# Tuning an antibody against a chemoreceptor zinc-binding domain protein

The target is a chemoreceptor zinc-binding domain-containing protein, and the sequence here may cover just one domain of it. The site is mostly helical, mixing hydrophobic patches with charged side chains, and also takes in the start of the chain.

Target sequence: MKPATEEVLRLRRLWNAHIHSPSPVGGGDPREQEVALYASWIGSVVEVALRGGYLDRNLATMVETRRNEGNERVFRAAGELGEPVRSYVARLIAIEDLLAQLPVK

The binder is an antibody Fv, starting from: VH: EVQLVQSGAEVKKPGSSVKVSCKASGYTFTTQFIHWVRQAPGQGLEWIGEIAMVIGYTKYNQKFKDRATLTVDKSTSTAYMELSSLRSEDTAVYYCARLPSIITGYGLDVWGQGTLVTVSS VL: DIQMTQSPSSVSASVGDRVTITCKASQSIDDYLAWYQQKPGKSPKLLIYKAGDLKSGVPSRFSDSGSGTDFTLTISSLQPEDFATYFCQQSYDDPWTFGGGTKVEIK

Every structure and binding effect described here is a computational prediction, not a measurement. Antibody residues carry H: for the heavy chain or L: for the light chain, target residues have no prefix, and numbering is sequential along each chain. Each design mutates the best sequence so far, called the template, and is compared with it.

In the starting model, CDR-H2 lies along the target helix from S40 to V48, while CDR-H3 touches E47, L50 and a patch around W15. The light chain reaches M1 and K2, and both chains meet at R51.

## Design 1: H:S101→E

For the H:S101→E variant, predicted affinity declines sharply. In the template, this CDR-H3 serine hydrogen bonds to E47, whereas the variant cannot be placed reliably on the target. Glutamate probably fits badly because it brings a longer, negatively charged side chain up against another acid. The template stays.

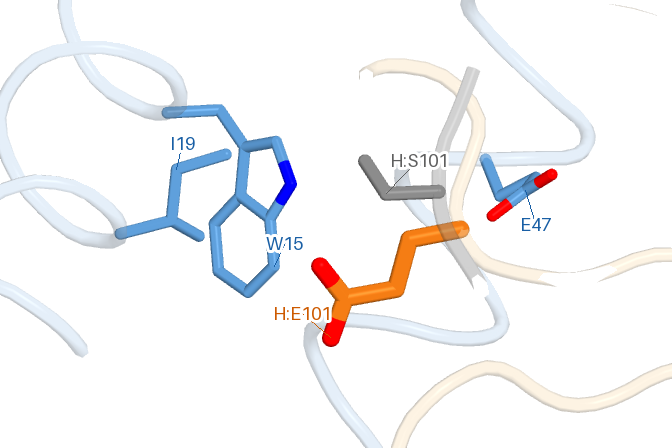
H:S101→E near W15, I19 and E47, with the old side chain in gray, the new one in orange and target residues in blue. The close-ups each come from a single predicted structure, whose polar contacts are dashed; a bond that most other predictions lack is treated as absent in the text.

## Design 2: H:I55→E/H:L99→D

Our model estimates that H:I55→E/H:L99→D greatly diminishes binding. H:I55 in CDR-H2 rests against W41, S44, V45 and M62, while H:L99 in CDR-H3 only grazes R51. No dependable complex emerges for the variant. Burying a charge in the isoleucine's largely greasy patch is a plausible cost, though the two mutations cannot be separated. Neither is kept.

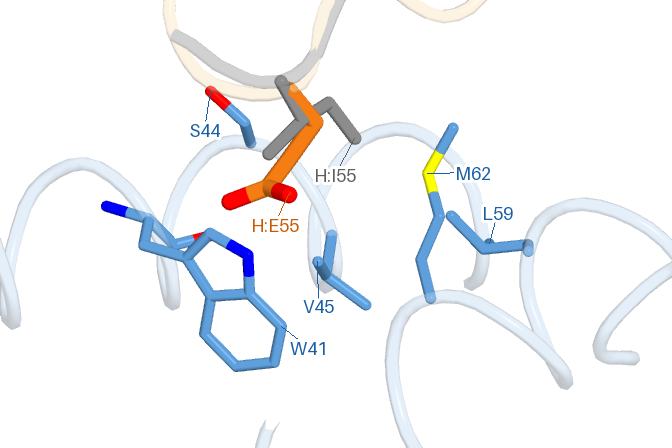
H:I55→E, with the variant laid onto the template's pose, beside W41, S44, V45 and M62.

## Design 3: H:A52→N/H:Y57→I

Next is H:A52→N/H:Y57→I, and predicted binding worsens. Both sit in CDR-H2. The alanine only brushes S44, and its asparagine replacement packs against V48. The tyrosine, however, covers V48, D56, L59 and M62 and hydrogen bonds to D56, while isoleucine scarcely reaches V48 and D56.

Elsewhere, H:F29 gains contact with S40, but H:I55 loses V45, H:I102 loses its packing on E47, and L:D30 loses its bond to M1. Removing the ring and hydroxyl may outweigh the gains. The template is unchanged.

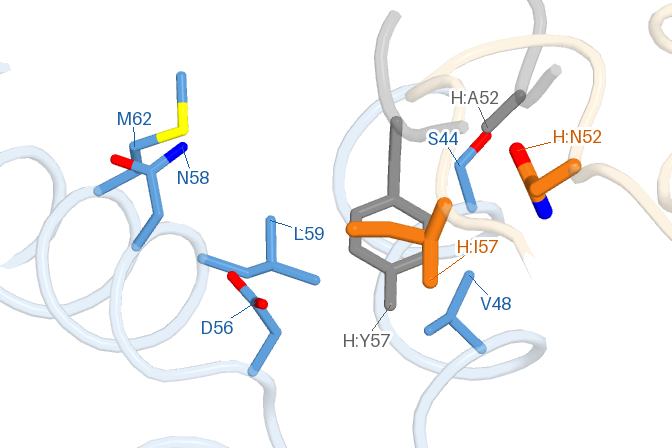
H:A52→N/H:Y57→I among S44, V48, D56, L59 and M62.

## Design 4: L:W96→Y

L:W96→Y renders the binder neither more nor less potent in the prediction. The CDR-L3 tryptophan packs against R51, and tyrosine hydrogen bonds to it instead. This looks like a roughly even trade between two ways of engaging an arginine, and the template keeps tryptophan.

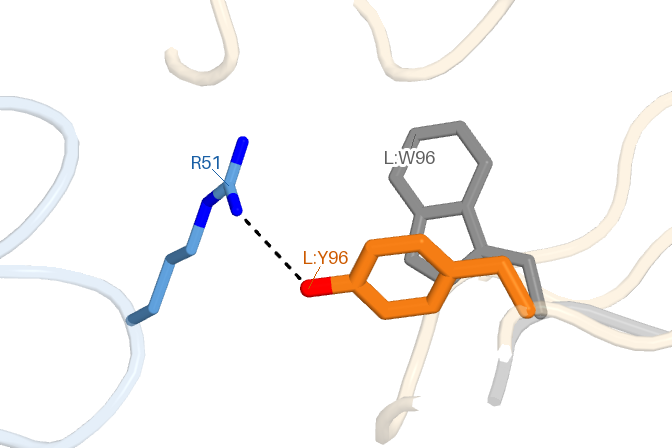
L:W96→Y next to R51.

## Design 5: H:I102→L/L:Y92→K

The computed effect of H:I102→L/L:Y92→K is strongly unfavorable. H:I102 in CDR-H3 touches E47, L50 and R51, and its backbone bonds to E47. L:Y92 in CDR-L3 lies against K2 and makes a backbone hydrogen bond to it. The variant's placement is uncertain, but lysine may repel K2, and leucine's different branching may fit poorly. Both are dropped.

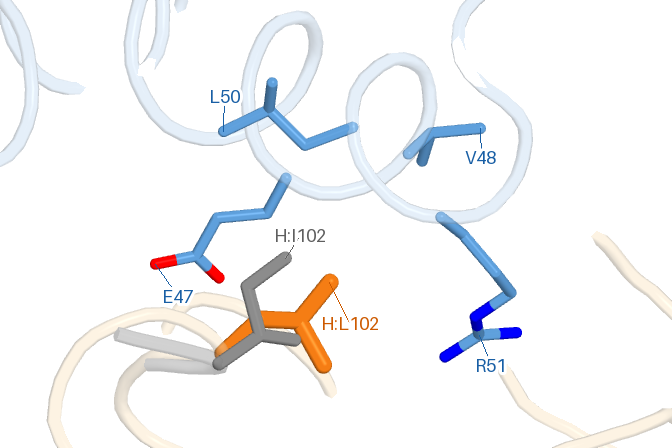
H:I102→L beside E47, V48, L50 and R51.

## Design 6: H:F33→K

With H:F33→K, interaction with the target is expected to be heavily disfavored. The CDR-H1 phenylalanine rests on E47 and V48, and the lysine variant finds no convincing pose. Lysine might seem a natural partner for E47, but the result suggests that the ring's broad packing surface is worth more. Phenylalanine stays.

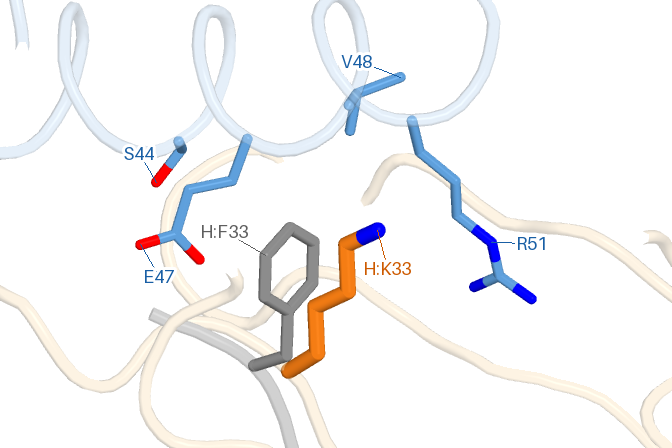
H:F33→K facing S44, E47, V48 and R51.

## Design 7: H:I103→V/L:Y92→R

For the H:I103→V/L:Y92→R variant, modelled affinity declines. H:I103 in CDR-H3 contacts W15, N16 and I19, and L:Y92 contacts K2. The new complex is too uncertain to read. Valine may fall short of its patch, and arginine would put a positive charge near K2, so either could be responsible. Neither is carried forward.

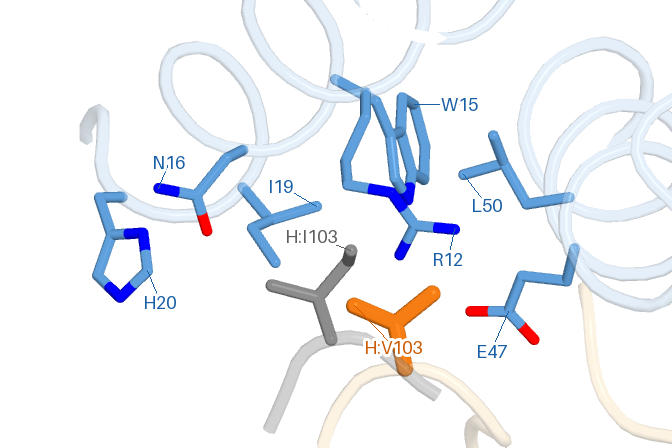
H:I103→V near R12, W15, N16, I19 and L50.

## Design 8: H:V54→L/L:D93→S

Our model estimates that H:V54→L/L:D93→S weakens binding severely. H:V54 in CDR-H2 sits against S40 and W41, while L:D93 in CDR-L3 has no consistent target partner. The variant has no trustworthy pose, and the old contacts do not explain so large a loss. The template stands.

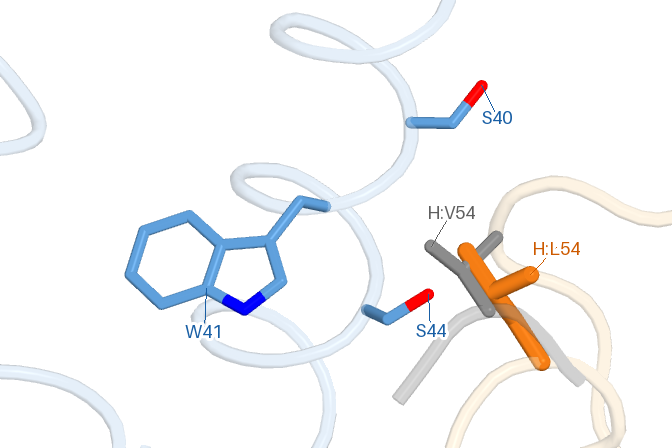
H:V54→L beside S40, W41 and S44.

## Design 9: H:S101→I

Here the mutation is H:S101→I, and predicted binding becomes much worse. Isoleucine lacks the hydroxyl that bonds to E47, and the antibody no longer settles into a clear position. Since acidic and hydrophobic replacements both fare badly, this spot probably needs a small hydrogen bond donor. Serine is retained.

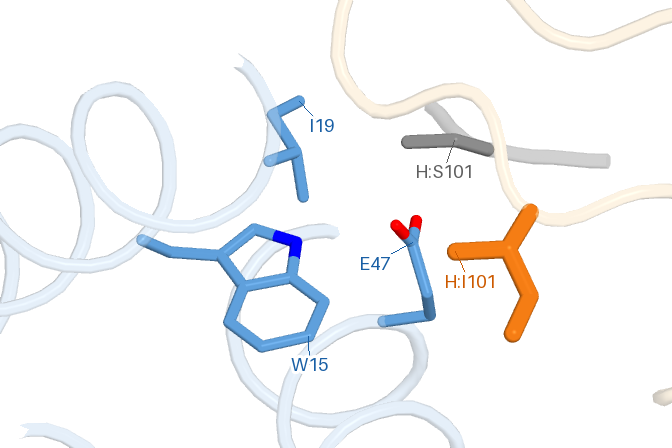
H:S101→I near W15, I19 and E47.

## Design 10: H:Y57→F/H:I102→D

H:Y57→F/H:I102→D is predicted to render the binder far less potent. Phenylalanine cannot make the tyrosine's hydrogen bond to D56, and aspartate would replace hydrophobic packing on L50 with a negative charge beside E47. With no reliable structure for the pair, both remain possible explanations. The template keeps its residues.

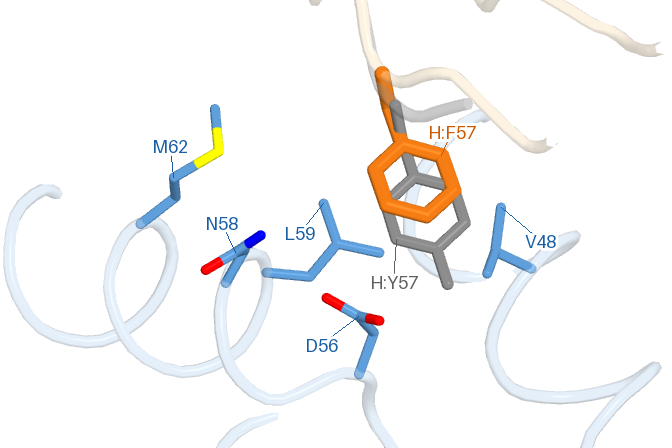
H:Y57→F among V48, D56, L59 and M62.

## Design 11: H:P100→S

The computed effect of H:P100→S is unfavorable. This CDR-H3 proline makes no lasting contact with the target, and the variant's pose is uncertain, so contacts offer no explanation. Proline's rigidity may help hold the next three residues in their binding shape. It stays in the template.

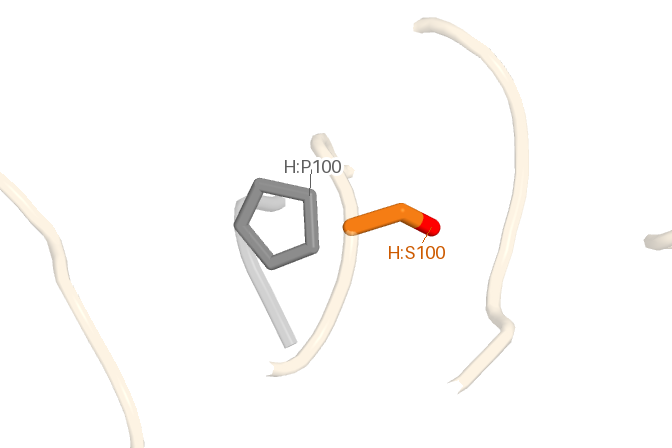
H:P100→S, with the variant laid onto the template's pose and no target residue close enough to draw.

## Design 12: H:V54→F/L:D53→G

With H:V54→F/L:D53→G, interaction with the target is expected to be strongly favored. Phenylalanine keeps the valine's contacts with S40 and W41 and extends to L37. Next door, H:I55 gains a backbone hydrogen bond to S44 and gives up W41. H:F33 now packs against R51, while H:I102 stops packing against E47.

Position L:53 in CDR-L2 has no stable target contact before or after. The ring's fit against L37 and W41 is therefore the likelier cause, though the glycine may contribute. This design becomes the template, with both mutations.

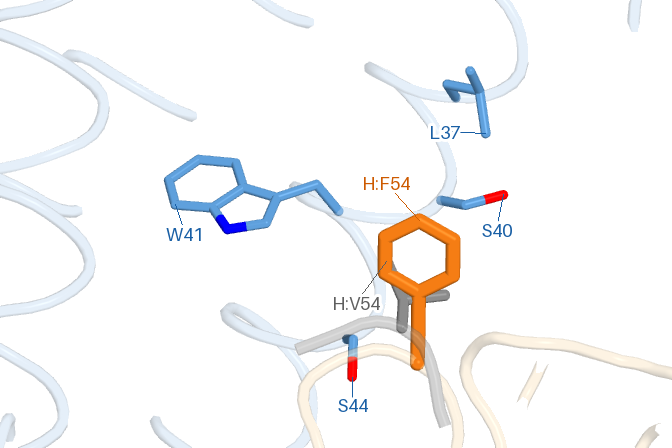
H:V54→F beside L37, S40, W41 and S44.

## Design 13: H:I102→V

For the H:I102→V variant, predicted affinity improves. In the current template, isoleucine packs against L50 and bonds to E47 through its backbone. Valine keeps both and also contacts R51, while L:Y32 gains a hydrogen bond to the K2 backbone. Trimming one carbon while keeping the branch near the backbone may let the loop seat more comfortably. The mutation joins the template.

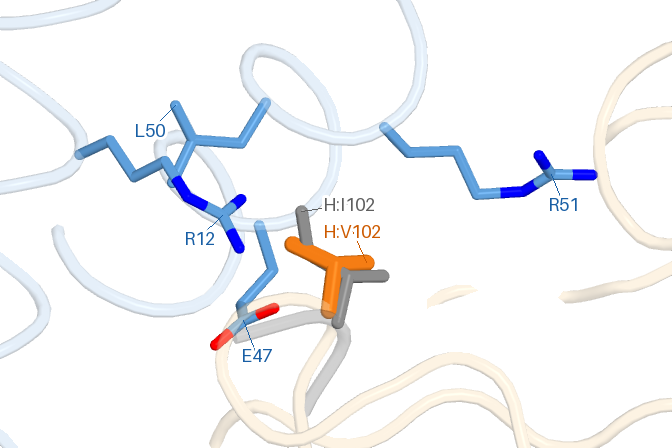
H:I102→V near R12, E47, L50 and R51.

## Design 14: L:Y92→W

Our model estimates that L:Y92→W leaves binding about the same. Tryptophan preserves the packing and backbone hydrogen bond with K2, although L:Y32 loses its own packing there. Either aromatic ring appears to serve, and the template keeps tyrosine.

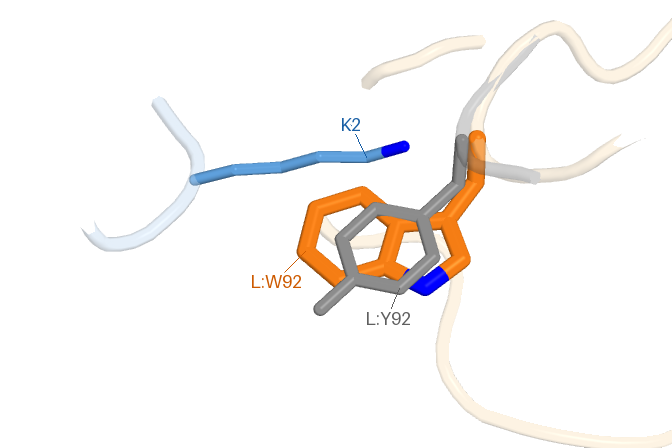
L:Y92→W next to K2.

## Design 15: L:D94→K

This time the mutation is L:D94→K, and predicted binding worsens greatly. The CDR-L3 aspartate forms a salt bridge with R51, whereas lysine finds no regular partner. H:E50 also loses its salt bridge and packing with R51, and H:I55 loses its bond to S44.

New contacts from H:T30 to S44, H:I55 to W41 and H:L99 to R51 do not compensate. Reversing the charge seems to disrupt the whole acidic cradle around R51. Aspartate stays.

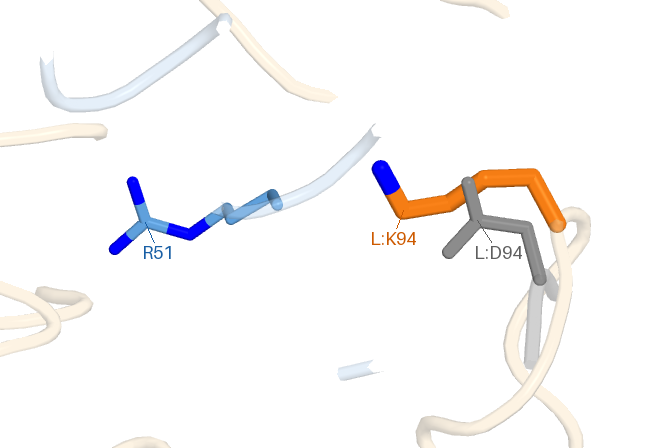
L:D94→K next to R51.

## Design 16: H:F54→N

H:F54→N renders the binder much less potent in the model. Asparagine touches S40 and hydrogen bonds to S40 and S44, but loses the ring's contacts with L37 and W41. H:I55 trades its S44 bond for packing on W41, H:F33 trades R51 for S44, and H:E50 stops packing against R51.

The new polar bonds apparently cannot replace hydrophobic packing. This single mutation shows that phenylalanine matters in its own right, and the template keeps it.

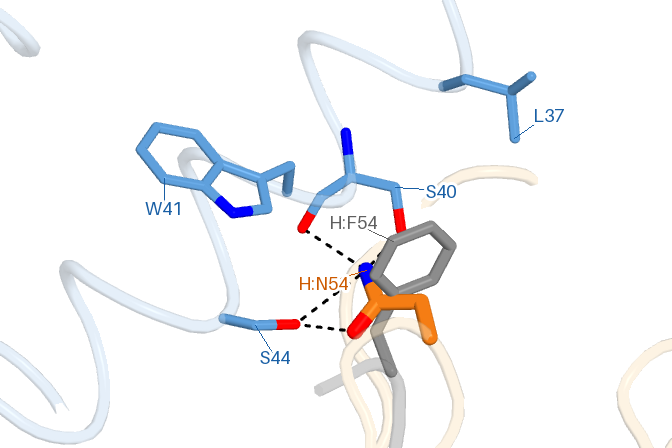
H:F54→N beside L37, S40, W41 and S44.

## Design 17: H:V102→L/L:D94→N

The computed effect of H:V102→L/L:D94→N is strongly unfavorable. Leucine retains the E47 backbone bond and the R51 contact but loses L50, and neutral asparagine loses the salt bridge to R51. The antibody shifts, bringing H:F29 onto A36 and S40 and H:I55 onto W41. H:T31 leaves G43, and H:F33 and H:E50 no longer pack against R51.

The lost salt bridge echoes design 15, though leucine may share the blame. Neither mutation is kept.

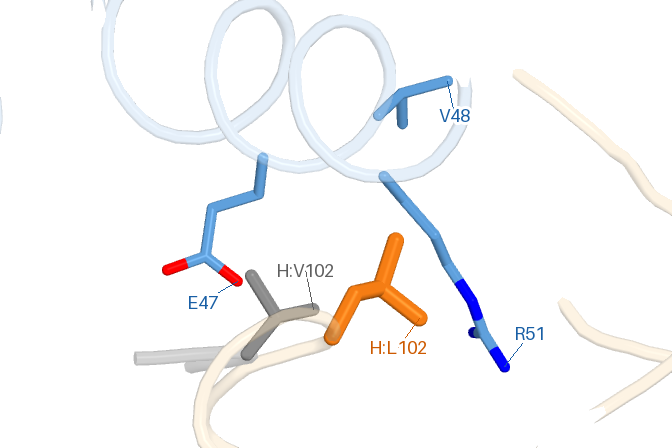
H:V102→L, with the template laid onto the variant's pose, near E47, V48 and R51.

## The best design

Design 13 is the best overall, carrying H:V54→F/H:I102→V/L:D53→G. It is predicted to bind far better than the starting antibody, and its interface is modelled with confidence.

Final sequence: VH: EVQLVQSGAEVKKPGSSVKVSCKASGYTFTTQFIHWVRQAPGQGLEWIGEIAMFIGYTKYNQKFKDRATLTVDKSTSTAYMELSSLRSEDTAVYYCARLPSVITGYGLDVWGQGTLVTVSS VL: DIQMTQSPSSVSASVGDRVTITCKASQSIDDYLAWYQQKPGKSPKLLIYKAGGLKSGVPSRFSDSGSGTDFTLTISSLQPEDFATYFCQQSYDDPWTFGGGTKVEIK

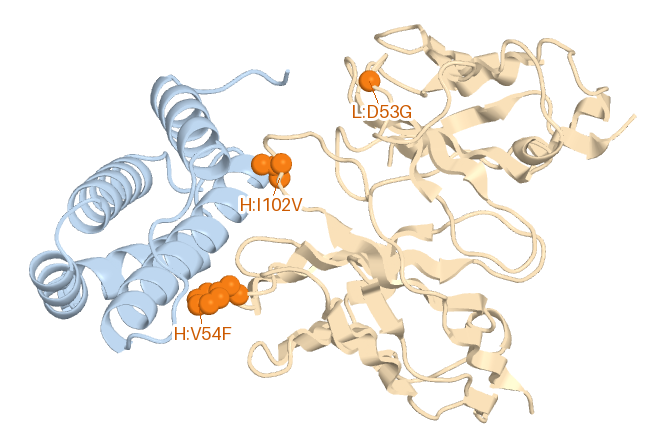
The whole final complex, with the target in pale blue, the binder in pale orange and side chains that differ from the start as orange spheres.

## What this target wants

Along the helix from L37 to V48, the predictions favor aromatic and hydrophobic side chains: H:F54 against L37 and W41, H:I55 against S44 and V45, and H:F33 over E47 and V48. H:Y57 continues that surface to L59 and bonds to D56. Greasy bulk alone may not suffice at H:54, since leucine fares badly there, albeit alongside a second mutation.

Around E47 and L50, they favor compact residues, with serine at H:101, valine at H:102 and proline just before them. H:I103 covers the patch around W15. R51 is best served by two acids, H:E50 and L:D94, plus tryptophan or tyrosine at L:96. K2 accepts either of those rings at L:92.

The predictions argue against larger residues at H:101, lysine at H:33 or L:94, and a small polar residue at H:54. On weaker evidence from paired mutations, they also discourage acids at H:55 and H:102, leucine at H:102, replacing H:Y57, and positive charge beside K2.